The binder, a nanobody, covers a surface where two helices, neighbouring strands and the N-terminal loop of its target meet. That target is a bacterial RelE/ParE family toxin.

Target sequence: MTLPGTARVEAAPNFLANLEGAHAFFVLQDADTAAARLAKLKSELREMVAILSWSPGSGRPARFMGTKSAQTRLKTAAVEQLAEQAGLPSLREYVIDRHIVLYAHSDNTVVLLAIKHQRQLIYAADTLPNTD

Starting nanobody: QVQLQESGGGLVQPGGSLRLSCAASGSVSNIYIMGWYRQDPGKGRELVALINSDGDPFYAGSVKGRFTISRDNAKNTVYLEMSSLKPEDTAVYYCNALLWISEFSVAPFWGQGTQVTVSS

Residues are numbered sequentially along each chain, and all mutations are in the binder. Every structure and change in binding here is computed, not measured.

Problem: How does the starting design respond to L98Y and F104Y in CDR3?

Solution: It ranks far worse. L98 originally rests on target T6, and F104 nestles among target F15, L19, K42, L45 and R46. A hydroxyl may be unwelcome in that largely nonpolar pocket, but the variant has no reliable pose, and either tyrosine could be responsible.

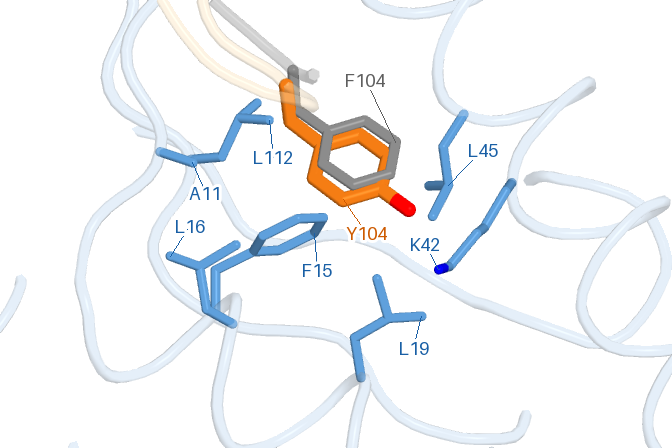
F104Y near target F15, L19 and L45, with the old side chain gray, the new one orange and target residues blue. Throughout, dashed lines are the polar contacts of just the one model drawn; the discussion ignores those that don't recur across predictions.

Problem: What do E103K and A107F in CDR3 do?

Solution: The variant is predicted to bind far worse, and the model cannot place it confidently. E103 forms a salt bridge with target K42, so lysine could bring repulsion. Phenylalanine also adds bulk where A107 only grazes target R8.

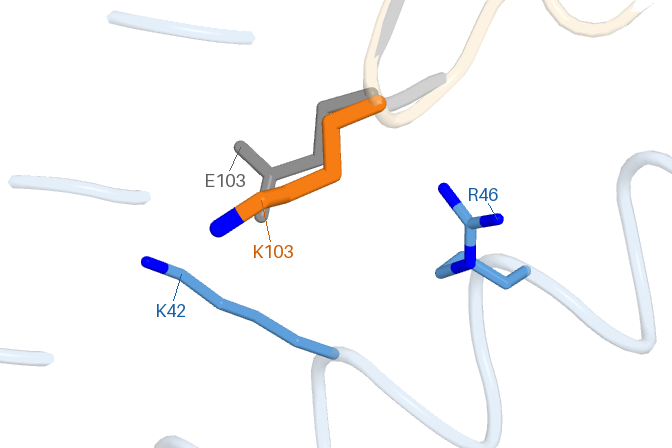
E103K beside target K42 and R46.

Problem: What about E103L, with Y32W in CDR1?

Solution: The ranking is about the same. L103 gives up the salt bridge but lies against target K42 and R46, keeping its backbone hydrogen bond to R46. W32 still touches target A50 but loses the hydrogen bond to S53. Neither lost bond appears essential.

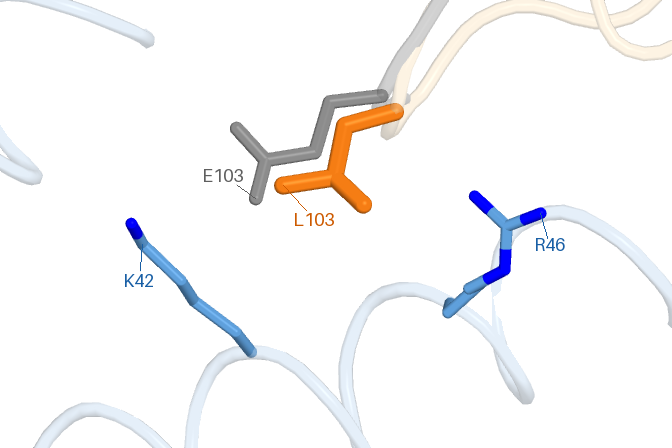
E103L beside target K42 and R46.

Problem: How do W100S and F104W in CDR3 fare?

Solution: Predicted binding hardly changes. Serine abandons W100's contacts with target R46 and V49, while W104 occupies the same pocket as phenylalanine. The pose shifts, bringing binder I33 and L50 against the target's N-terminal loop, which may offset the loss. The starting design stays in place.

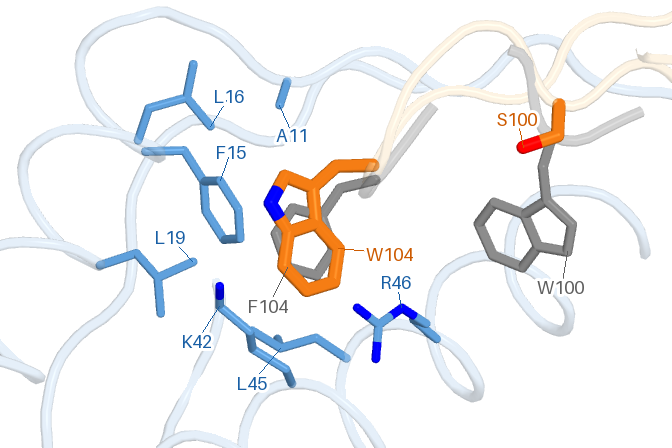
F104W and W100S, with target F15, L19, L45 and R46.

Problem: What happens with Y32F and I33M in CDR1?

Solution: This pair ranks better and becomes the best design so far. F32 stays on target A50 without the hydrogen bond to S53, and M33 only brushes target W54, which isoleucine pressed against. Elsewhere, binder L98 reaches target W54, F104 reaches V49 and V106 reaches S53. Closer seating of CDR3 may explain the gain, though neither mutation can be credited alone.

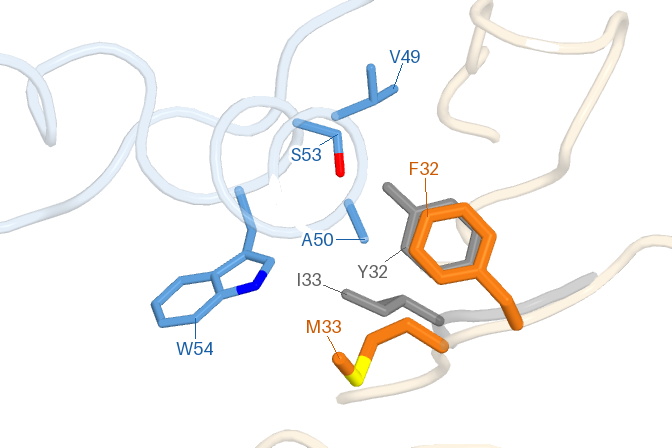
Y32F and I33M near target A50, S53 and W54.

Problem: Building on that design, what do F58Y in CDR2 and I101F in CDR3 do?

Solution: The model sees little difference, and neither is kept. Position 58 has no lasting target contact with either ring. F101 leans on target R8, which isoleucine merely skims, without evident benefit.

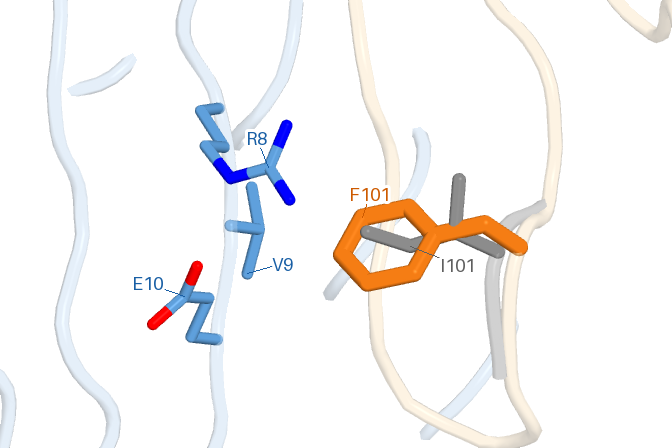
I101F near target R8, V9 and E10.

Problem: How does L98Q in CDR3 compare?

Solution: It ranks about level, so leucine stays. Glutamine keeps the contact with target T6 and trades packing on W54 for hydrogen bonds to the target backbone at A7 and S53. A polar group seems acceptable here when it finds partners.

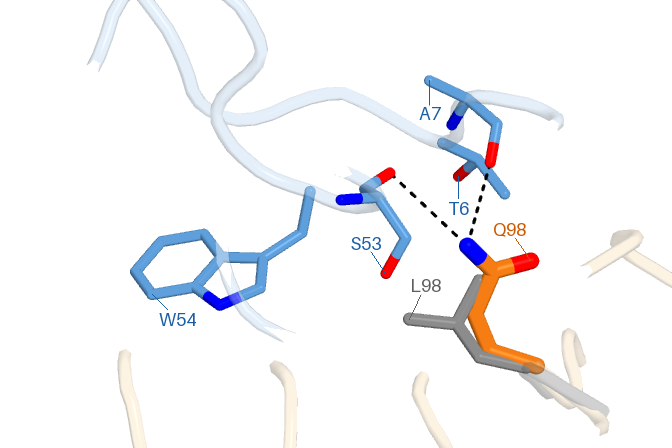
L98Q among target T6, A7, S53 and W54.

Problem: What follows from F58Q in CDR2 and F104K in CDR3?

Solution: By the model, the variant is far less likely to bind, and no dependable pose emerges. F58 has no steady contact to lose, whereas F104 fills the hydrophobic pocket. Lysine is the likelier cause, although this step cannot separate the two.

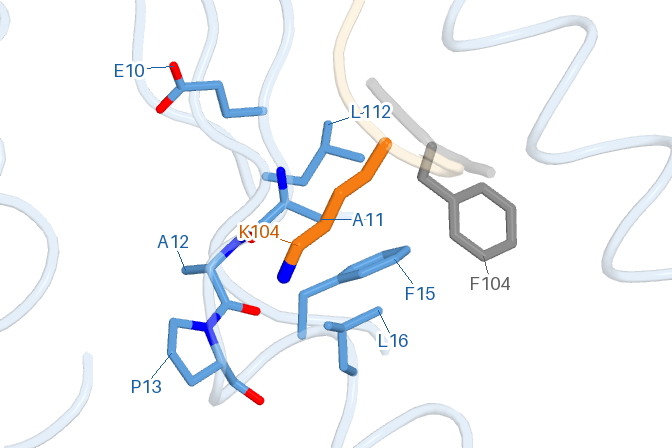
F104K overlaid on the earlier design's pose, near target A11, F15 and L16.

Problem: How about F32W in CDR1 with S105H in CDR3?

Solution: The result ranks worse. W32 keeps the contact with target A50, and histidine settles on target E10, where serine only skirts V9, E10 and A11. Meanwhile binder L98 leaves target W54, and V106 leaves V9. The added bulk may unseat CDR3.

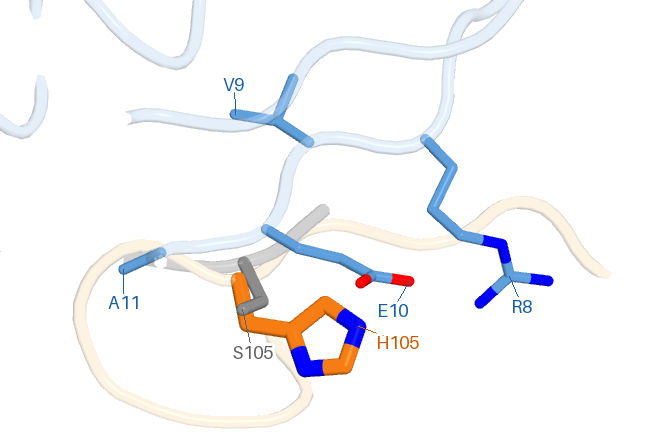
S105H beside target V9, E10 and A11.

Problem: What is the effect of F32I in CDR1 and P108V in CDR3?

Solution: The design is predicted to bind worse. Isoleucine loses the ring's contact with target A50, and V108 touches target T6 and A7 where proline touches A7 and R8. Binder M33 gains packing on target W54, apparently too little to compensate. Either the lost ring or the lost rigidity of proline could matter.

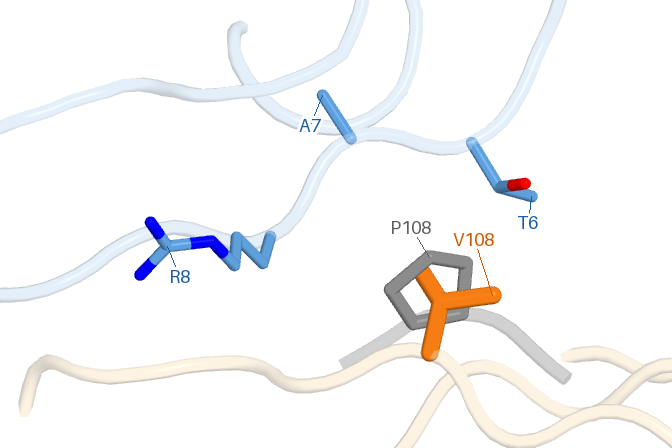
P108V near target T6, A7 and R8.

Problem: What comes of S102T and S105G in CDR3?

Solution: Together they rank better and join F32 and M33 in the best design so far. T102 just reaches target R46, where serine has no steady contact, and G105 only grazes target V9. These faint contacts do not explain the gain. Glycine may let the loop bend more comfortably.

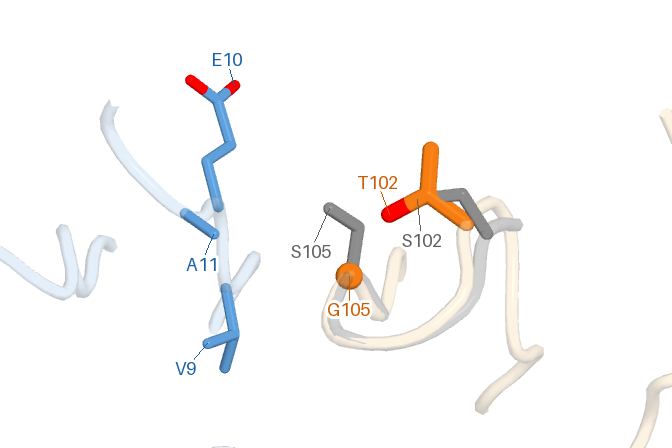
S105G and S102T, with target V9, E10 and A11.

Problem: What does F104K in CDR3 do by itself?

Solution: It ranks far worse than the updated design, with no trustworthy pose. F104 sits among target F15, L16, L19, K42, L45 and R46, and this mutation alone is enough to upset the modelled complex. The likely reason is that it replaces a buried ring with a positive charge, close to others on the target.

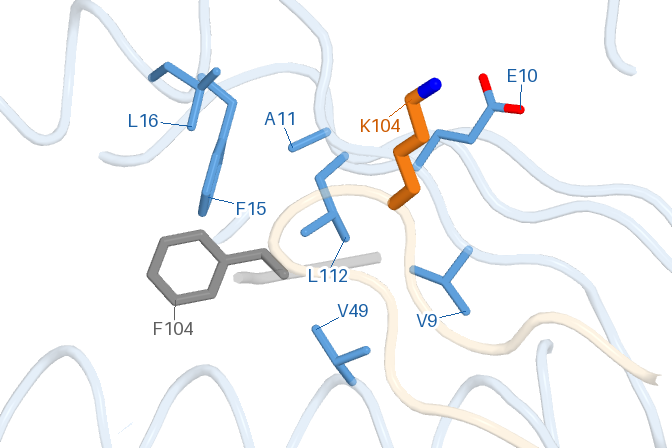
F104K overlaid on the earlier design's pose, near target F15, L16 and V49.

Problem: How do V106E and P108V in CDR3 turn out?

Solution: The model finds binding far less likely and cannot settle on a pose. V106 pairs its backbone with target V9 and tucks its side chain against V9, V49 and S53. Glutamate is probably too long or too charged for that space, though removing P108 from target A7 and R8 may contribute.

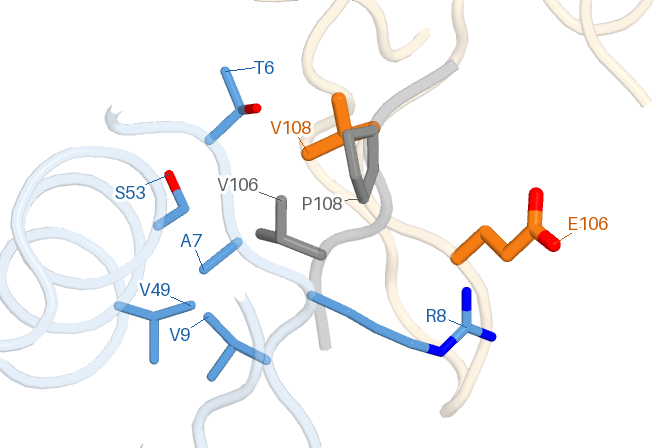
V106E and P108V overlaid on the earlier design's pose, near target R8, V9, V49 and S53.

Problem: And V106T, in the same loop?

Solution: It is predicted to bind better and is carried forward. Threonine keeps the backbone pairing with target V9 and exchanges valine's packing for hydrogen bonds to the V9 backbone and to target S53. With nearly valine's shape, it plausibly satisfies these polar groups without crowding them.

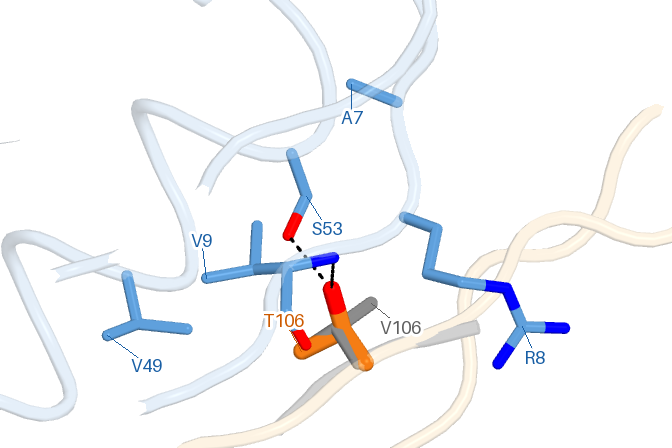
V106T among target V9, V49 and S53.

Problem: What happens with E103W and T106E in CDR3?

Solution: The variant ranks far worse, and its placement is uncertain, so both are dropped. Tryptophan removes the salt bridge to target K42, and glutamate replaces the hydroxyl that bonds to target V9 and S53. The earlier result with glutamate at 106 casts suspicion on it, but tryptophan is not cleared.

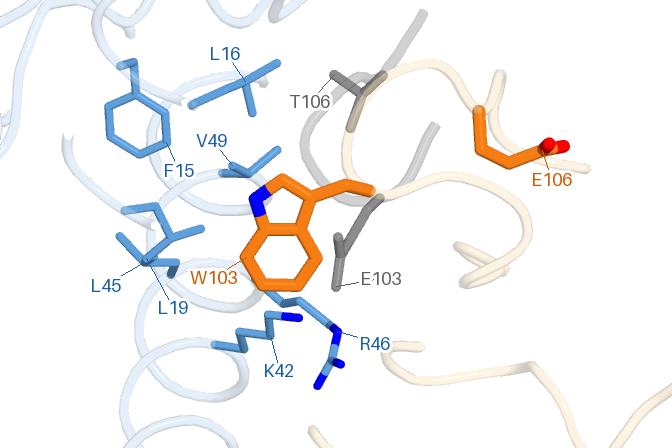
E103W and T106E, with target K42, R46 and V49.

The best design overall carries Y32F, I33M, S102T, S105G and V106T. It ranks far better than the start, with a confidently predicted interface.

Final nanobody: QVQLQESGGGLVQPGGSLRLSCAASGSVSNIFMMGWYRQDPGKGRELVALINSDGDPFYAGSVKGRFTISRDNAKNTVYLEMSSLKPEDTAVYYCNALLWITEFGTAPFWGQGTQVTVSS

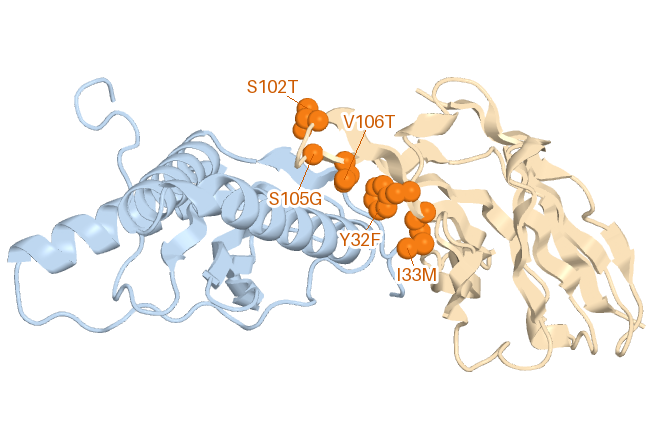
The final complex, with the target pale blue, the binder pale orange and the changed side chains as orange spheres.

For this target, the predictions favor a nonpolar aromatic ring at binder position 104, in the pocket around target F15, L19 and L45. They also favor a small hydrogen-bonding side chain at 106, beside target V9 and S53, and phenylalanine at 32 on target A50. Binder W100 covers target R46 and V49, while Y37, L98 and P108 hold the target's N-terminal loop, with glutamine also tolerated at 98. Glutamate at 103 complements target K42, though leucine appears acceptable, and position 105 seems best kept small.

The clearest thing to avoid is lysine at 104. On evidence from paired mutations only, the predictions also discourage tyrosine at 98 or 104, lysine or tryptophan at 103, glutamate at 106 and valine at 108.